# Fitting a nanobody to a fungal ferroxidase

The surface this nanobody covers, on a ferroxidase from Fungi incertae sedis, comprises two helical stretches bearing acidic side chains, a lysine on a strand, and the C-terminal loop. All structures and binding effects here are computed, not measured.

Target: MSIGEYHQCSDETLDLIVENLEAIGDETEIDGFDVEYSQGVMTLKLGAHGTYVINKQPPNQQIWLSSPKSGPKRYDYDKESNKWFYHRDNHTLDGLLNEELSEALGQPIDVLAH

Starting nanobody: QLQLVESGGGLVQAGGSLRLSCTASGSAYAMGWFRQGPGKEREFVASIRLSDGSTYYVDSVKGRFTISRDNAKNTLYLQMNSLKSEDTAVYYCAANDASRPYSRAHWGKGTRVTVSS

Predicted starting complex, target first:
Amino acid sequence: MSIGEYHQCSDETLDLIVENLEAIGDETEIDGFDVEYSQGVMTLKLGAHGTYVINKQPPNQQIWLSSPKSGPKRYDYDKESNKWFYHRDNHTLDGLLNEELSEALGQPIDVLAH
Amino acid sequence: QLQLVESGGGLVQAGGSLRLSCTASGSAYAMGWFRQGPGKEREFVASIRLSDGSTYYVDSVKGRFTISRDNAKNTLYLQMNSLKSEDTAVYYCAANDASRPYSRAHWGKGTRVTVSS
């Protein structure tokens, strides 16, 4: 994957995630909920549930996640499925976020809804 | 208004299987199953993205539970295999209204699952 393709795929993914997280924050008014995204680094605060950090890692062509629940994950892009996979068990970035955020927020969450 | 009706709960022996159903009366954006065991907080079990059918599960049920949807019947299913005593809970169907996807979810009244040894 070229570096240009990496930036296109990673920016598309993270921009959509940020947009959905902002919509969640605006609608639910959850205490301590805050999302910021700048220069390839996303910080999602969930109050008592902790803080997620999600960032682009261009040298590895990855997206890196620090989850307060499940720890660090590093995702590789698969062009065939258009998804970001964790190599150890093939779960996806959106799968982990949807699972953990649905649990934390007590309702179904889809960070890639559009 | 979106309404959800669960069914299929009951008493089953450990190692057994049950299939839960949830019929929705309107359009949903995302649907899922949650459960609340005795003395515990309600927890996420599984969800499905309705646009592409992608599924998500809590780790404790992966490989044992399968979420699916019958679009023609507007019905969500949870196939529960290899049941364990710790799966004993009231199981709730939840959905976000397609017109207001991030407002409060709509919830069914729940269906009880009891797994005996």
């Amino acid at each position: 994957m070229s570096i240009g393709e990496y930036h296109q795929c990673s920016d598309e993914t993270l921009d959509l995630i940020v947009e959905n997280l902002e919509a969640i924050g605006d609608e639910t008014e959850i205490d301590g909920f805050d999302v910021e995204y700048s220069q390839g680094v996303m910080t999602l605060k969930l109050g008592a549930h902790g803080t997620y950090v999600i960032n682009k890692q261009p040298p590895n062509q990855q997206i890196w996640l620090s989850s307060p629940k499940s720890g660090p994950k590093r995702y590789d892009y698969d062009k065939e499925s258009n998804k970001w996979f964790y190599h150890r068990d093939n779960h996806t970035l959106d799968g982990l976020l949807n699972e953990e955020l649905s649990e934390a927020l007590g309702q179904p969450i889809d960070v890639l809804a559009h | 208004q979106l309404q959800l009706v669960e069914s299929g709960g009951g008493l089953v022996q450990a190692g057994g299987s049950l299939r839960l159903s949830c019929t929705a009366s309107g359009s949903a954006y995302a649907m899922g199953w949650f459960r609340q065991g005795p003395g515990k907080e309600r927890e996420f079990v599984a969800s499905i993205r309705l646009s592409d059918g992608s599924t998500y599960y809590v780790d404790s049920v992966k490989g044992r539970f399968t979420i699916s949807r019958d679009n023609a019947k507007n019905t969500l299913y949870l196939q529960m295999n290899s049941l364990k005593s710790e799966d004993t809970a009231v199981y709730y169907c939840a959905a976000n209204d397609a017109s207001r996807p991030y407002s409060r979810a709509h919830w069914g009244k729940g269906t009880r699952v009891t797994v005996s040894s």

Numbering is sequential along each chain, not an antibody scheme. Every swap is in the binder, and each mutant is compared with its parent, the best design so far.

## 1. R49S

Q: Arg49, in CDR2, forms salt bridges with target Asp94 and Asp110 but lies near the like-charged Lys83. With R49S, would the modelled binder hold on more firmly?

A: No, about as firmly, so the parent stays. Binder Ser49 and Ser51 hydrogen-bond to Asp110, which, with less repulsion from Lys83, may offset the lost bridges.

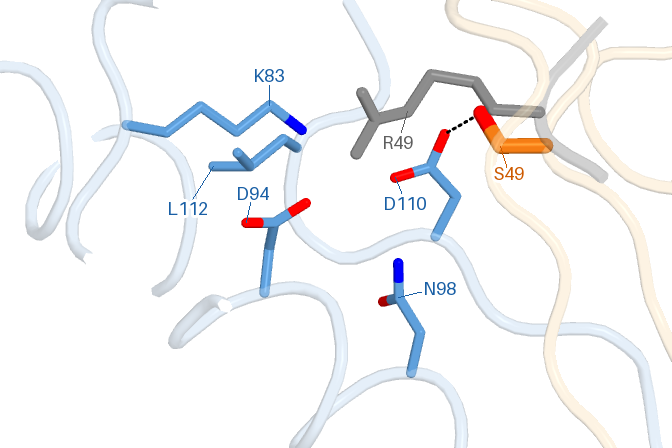
R49S (old side chain gray, new orange) with target Lys83, Asp94 and Asp110 (blue). Here and below, any dashes link polar atoms that lie close in one sampled model; the text goes by what most predictions agree on, which may be fewer bonds.

## 2. N96L+R100P

Q: In CDR3, Asn96 grazes target Gln107 and Pro108, while Arg100 has no lasting contact. Should we expect N96L+R100P to improve the binder?

A: Yes, improvement is expected, and this becomes the parent. Leu96 rests against target Pro108 and Asp110. Pro100 stays clear, but its neighbor Pro101 meets target Ala23. Nonpolar packing and a stiffer loop may both help, despite hydrogen bonds lost elsewhere.

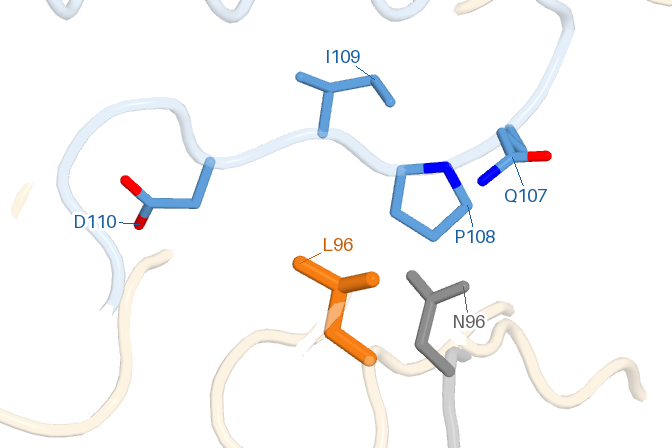
N96L with target Gln107 through Asp110.

## 3. D52R+Y56F

Q: Around CDR2, Asp52 pairs with target Lys83, and Tyr56 lies against the target helix at Gly95 and Glu99. How does D52R+Y56F affect predicted binding?

A: It falls sharply, and the parent stays. No reliable complex emerges. Arginine facing lysine probably turns attraction into repulsion, though losing the tyrosine hydroxyl may also matter.

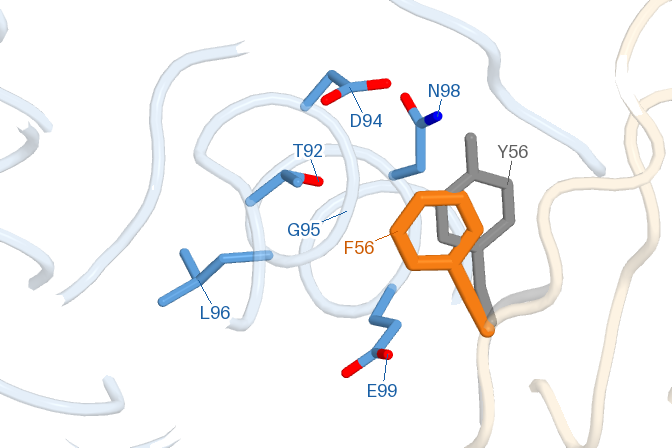
Y56F laid onto the parent's pose, with target Gly95, Asn98 and Glu99.

## 4. Y56W+A95V

Q: Tyr56 covers target Gly95 and Glu99, and Ala95, at the base of CDR3, brushes target Pro108. Would Y56W+A95V give a firmer predicted hold?

A: No, a far looser one, and both swaps are dropped. The binder's placement becomes uncertain; either larger side chain might crowd its surroundings.

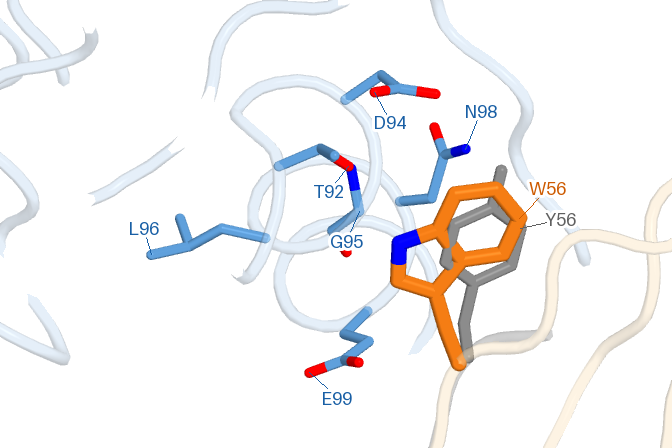
Y56W laid onto the parent's pose, with target Gly95 and Glu99.

## 5. A105S

Q: Ala105, late in CDR3, sits against target Pro108. If we introduce A105S, should we expect improvement?

A: Yes, predicted binding improves, making this the parent. Ser105 keeps the contact, binder Tyr56 regains a hydrogen bond to target Asn98, and binder Ser103 trades a backbone hydrogen bond with target Gln107 for packing against Glu27. The benefit may come indirectly, through a shift in seating.

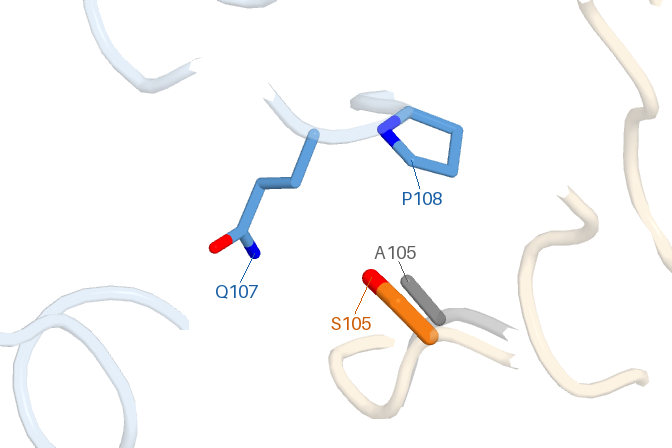
A105S with target Gln107 and Pro108.

## 6. R49T+L96N

Q: Arg49 bridges to target Asp94 and Asp110, and Leu96 leans on target Pro108 and Asp110. What is the impact of R49T+L96N?

A: Predicted binding decreases, so the parent stays. Thr49 touches Asp110 without pairing charges, and Asn96 hydrogen-bonds to Pro108's backbone. These seem poor substitutes for the bridges and leucine packing, and binder Ser105 and Trp107 also lose contacts with the target loop.

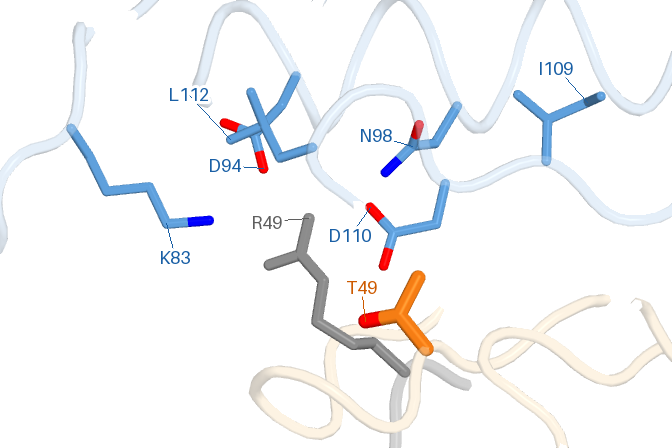
R49T with target Lys83, Asp94 and Asp110.

## 7. Y56F+Y102L

Q: Tyr56 lies on the target helix, hydrogen-bonded to Asn98. Tyr102 covers target Ala113 and His114, bonding to the latter's backbone. Would Y56F+Y102L tighten the modelled grip?

A: No, it loosens greatly, and the parent stays. Phe56 retains only target Gly95, and Leu102 only Ala113. Neither side chain can hydrogen-bond, a likely cost, though their effects cannot be separated.

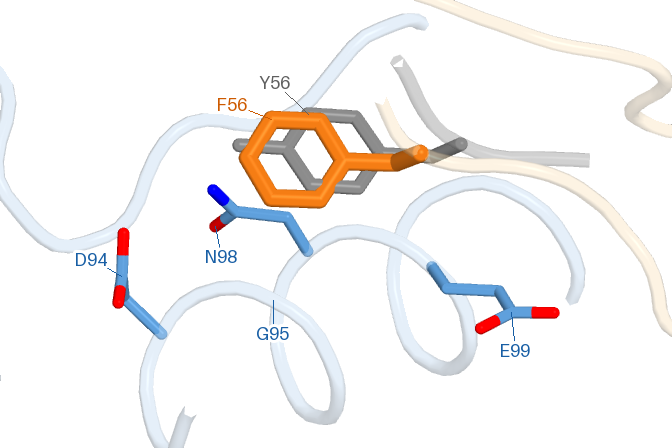
Y56F with target Gly95, Asn98 and Glu99.

## 8. R49S+R104Q

Q: Arg49 pairs with target Asp94 and Asp110, while Arg104 in CDR3 just reaches target Glu27. Should R49S+R104Q improve the binder?

A: No, expect a decline; the parent stays. Ser49 finds no stable partner, Gln104 still skims Glu27, and binder Tyr102, Ser103 and Ser105 each lose an interaction. R49S was neutral earlier, so Gln104 or the changed background may be responsible.

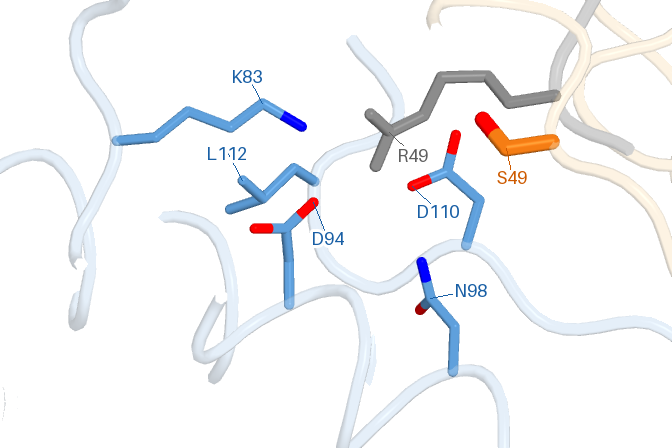
R49S with target Asp94 and Asp110.

## 9. R49Y+S103G

Q: Arg49 engages target Asp94 and Asp110, and Ser103 nestles against target Ala23, Ile24 and Glu27. What does R49Y+S103G do to predicted binding?

A: It drops steeply, and neither swap is kept. There is no dependable structure to inspect, but tyrosine cannot form salt bridges, and glycine may loosen CDR3.

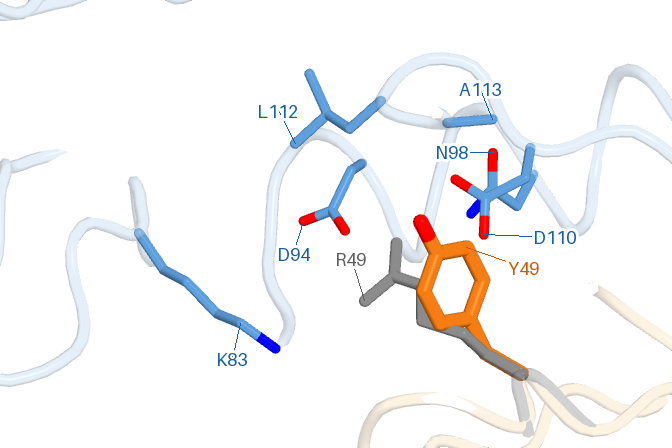
R49Y laid onto the parent's pose, with target Asp94 and Asp110.

## 10. S51D

Q: Ser51, in CDR2, makes no persistent target contact. With S51D, would the modelled binder hold more firmly?

A: No, far less firmly, so the parent stays. Asp51 also lacks a partner. Binder Tyr56 loses its hydrogen bond to target Asn98, while binder Tyr29 gains one to the backbone of target His114. These contacts do not explain so large a drop.

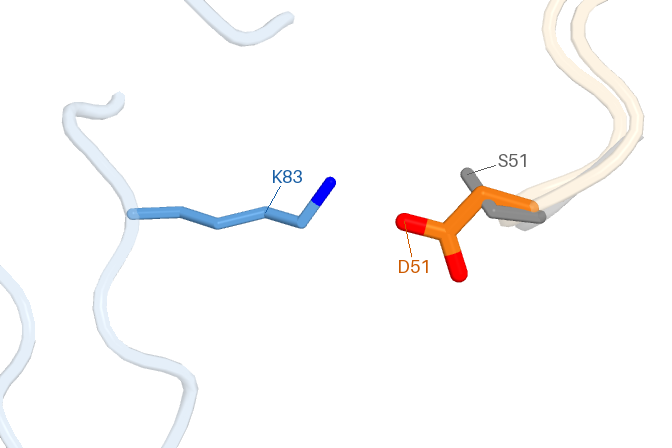
S51D with target Lys83, the parent laid onto the mutant's pose.

## 11. A94F+R104D

Q: Ala94, at the foot of CDR3, abuts target Pro108, and Arg104 grazes target Glu27. Should we expect a gain from A94F+R104D?

A: No, expect a large decline; the parent stays. No clear binding arrangement appears. Phenylalanine may be too bulky beside Pro108, and aspartate may repel Glu27.

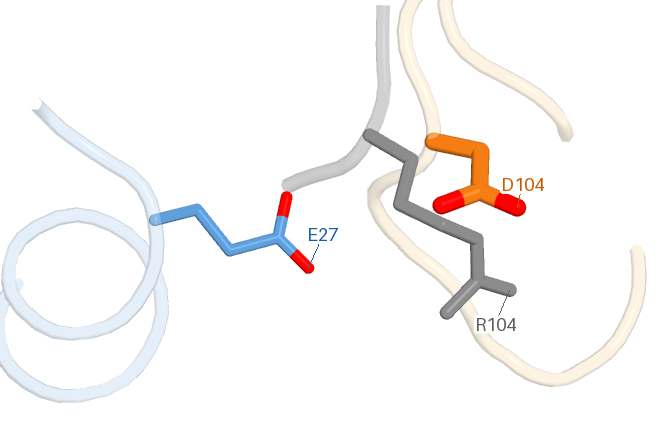
R104D laid onto the parent's pose, with target Glu27.

## 12. S54N+R104T

Q: Ser54 in CDR2 lightly touches target Lys83, as Arg104 does target Glu27. What is the impact of S54N+R104T?

A: Predicted binding decreases greatly, and both swaps are discarded. The complex is poorly defined, which such marginal contacts do not explain.

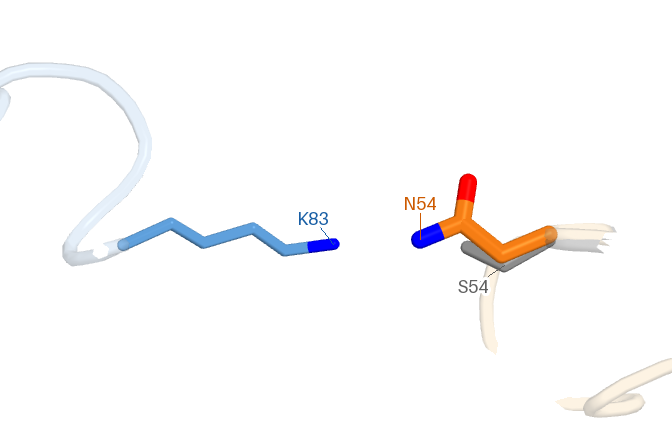
S54N laid onto the parent's pose, with target Lys83.

## 13. L96M+Y102T

Q: Leu96 contacts target Pro108 and Asp110, and Tyr102 holds target Ala113 and His114. Would L96M+Y102T make the predicted hold firmer?

A: No, much weaker, and the parent stays. The binder has no trustworthy placement. Threonine probably lacks tyrosine's reach, and flexible methionine may fit less snugly than leucine.

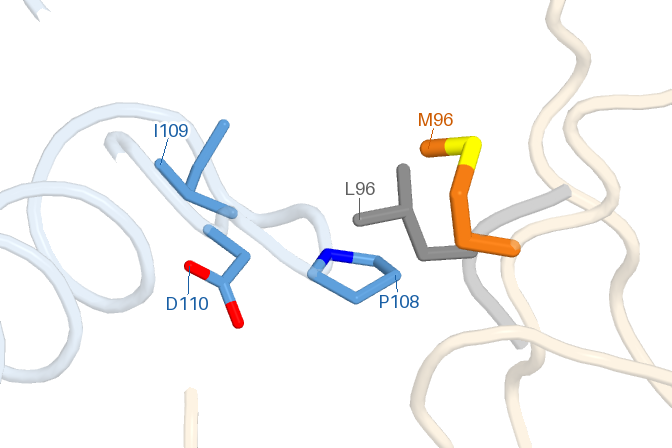
L96M laid onto the parent's pose, with target Pro108, Ile109 and Asp110.

## 14. T55K+Y56D

Q: Thr55 brushes target Glu99, while Tyr56 spans target Gly95, Asn98 and Glu99. Should T55K+Y56D improve the binder?

A: No, expect a steep decline; the parent stays. The new contacts are uncertain, but replacing a broad ring with a negative charge beside an acidic helix is plausibly costly.

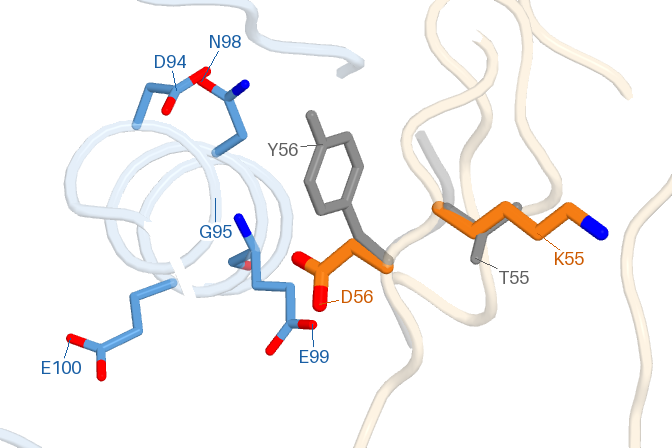
T55K+Y56D laid onto the parent's pose, with target Asp94, Asn98 and Glu99.

## 15. T55I

Q: Thr55 sits at the interface's edge, scarcely reaching target Glu99. How does T55I affect predicted binding?

A: It weakens greatly, and the swap is dropped. Ile55 has no regular contact, and the distant binder Tyr102 loses its hydrogen bond to target His114. Nothing in the local contacts accounts for the size of the loss.

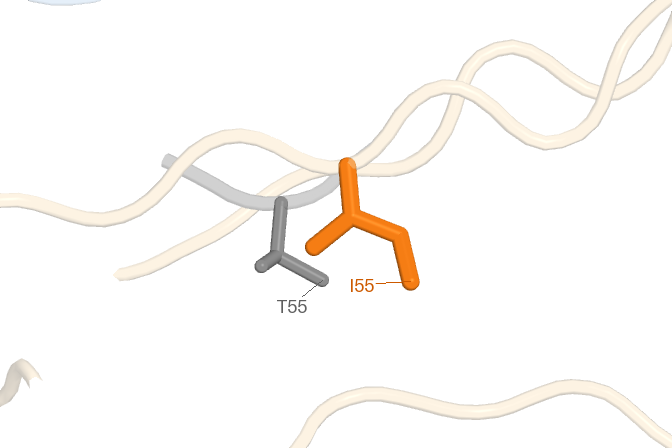
T55I, with no target residue close enough to draw.

## 16. R49H+T55N

Q: Arg49 bridges to target Asp94 and Asp110, and Thr55 skims target Glu99. With R49H+T55N, would the modelled binder grip more firmly?

A: No, far less firmly, so the parent stays. No convincing complex results. Histidine, shorter and mostly neutral, probably cannot keep the bridges, and losing Thr55 may contribute, as T55I suggests.

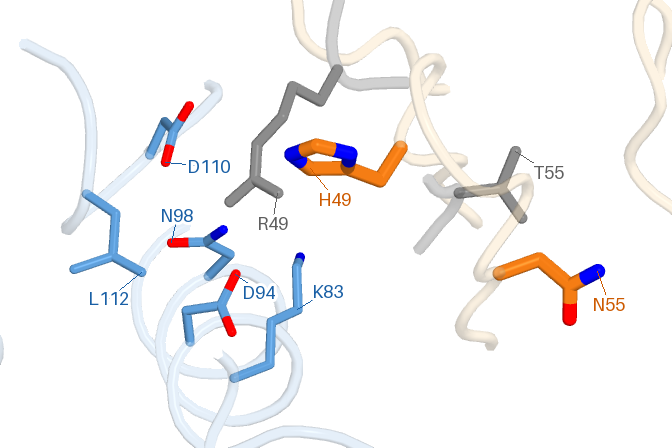
R49H+T55N with target Lys83, Asp94 and Asp110.

## 17. R104L

Q: Arg104 makes only glancing contact with target Glu27. Should we expect R104L to help?

A: No, expect a large decline; the parent stays. This swap alone leaves the binding mode unresolved. Arginine may supply longer-range attraction to the acidic surface or support CDR3's shape, consistent with the declines in mutants carrying glutamine, aspartate or threonine here.

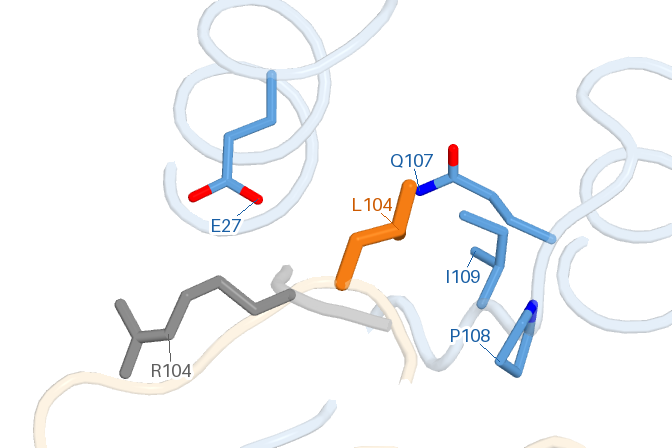
R104L laid onto the parent's pose, with target Glu27, Gln107 and Pro108.

## 18. Y29E+Y56Q

Q: Tyr29, in CDR1, rests on target Asp110 and Ala113, and Tyr56 on target Gly95, Asn98 and Glu99. What is the impact of Y29E+Y56Q?

A: Predicted binding falls sharply, and neither swap is kept. The binder cannot be placed reliably. Glutamate may repel Asp110, while glutamine lacks a ring to lay over Gly95.

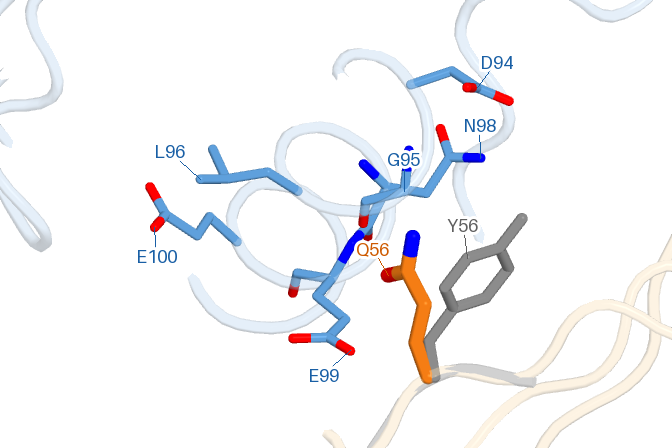
Y56Q laid onto the parent's pose, with target Gly95, Asn98 and Glu99.

## 19. Y29S+S51D

Q: Tyr29 lies against target Asp110 and Ala113, while Ser51 has no consistent partner. Would Y29S+S51D give a firmer predicted hold?

A: Yes, a firmer one, and both swaps are kept. Ser29 only grazes Asp110, and Asp51 remains unpaired. Binder Arg49 gives up its bridge to target Asp94 but packs against Asp110 and hydrogen-bonds to Leu112's backbone. Since S51D alone fares much worse, Y29S makes the difference when Asp51 is present, perhaps by giving Arg49 room. Y29S alone is untested.

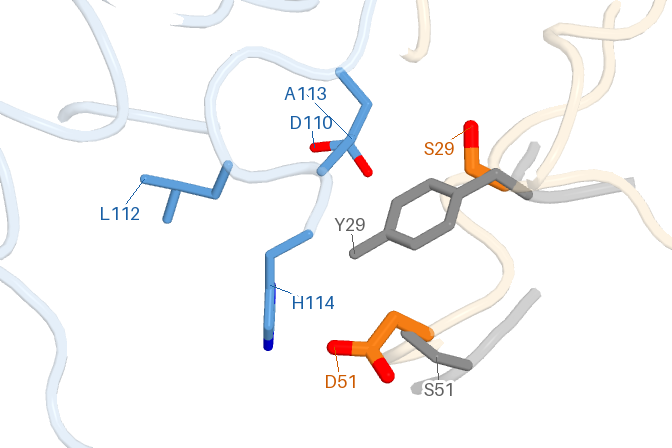
Y29S+S51D with target Asp110, Leu112, Ala113 and His114.

## What this target wants

The best design is mutant 19, carrying Y29S+S51D+N96L+R100P+A105S. It is predicted to bind far better than the starting nanobody, through a well-defined interface.

Final nanobody: QLQLVESGGGLVQAGGSLRLSCTASGSASAMGWFRQGPGKEREFVASIRLDDGSTYYVDSVKGRFTISRDNAKNTLYLQMNSLKSEDTAVYYCAALDASPPYSRSHWGKGTRVTVSS

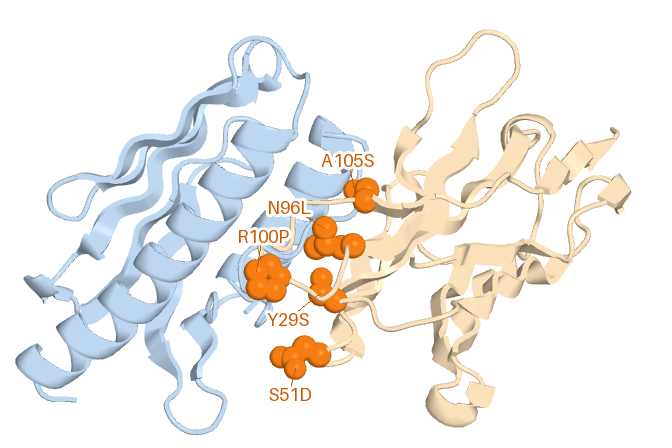
The final complex, target pale blue and binder pale orange, with side chains that differ from the start as orange spheres.

The predictions favor close packing around target Pro108, supplied by binder Phe34, Leu96 and the small Ala94 and Ser105. They favor tyrosines that both pack and hydrogen-bond: binder Tyr56 at target Gly95 and Asn98, and binder Tyr102 at the target's C-terminus. Along the helices, binder Pro101 and Ser103 cover the patch around target Ala23, and binder Phe44 covers target Ser102 and Glu103.

Complementary charges complete the modelled interface, with binder Arg49, Asp52 and Lys62 meeting target Asp110, Lys83 and Glu99, respectively. The predictions also favor keeping binder Arg104 and Thr55, however slight their contacts look. On the less certain evidence of paired swaps, they argue against replacing Tyr56 or Tyr102, adding bulk at binder positions 94 and 95, or setting new like charges against Lys83 or the target's acidic residues.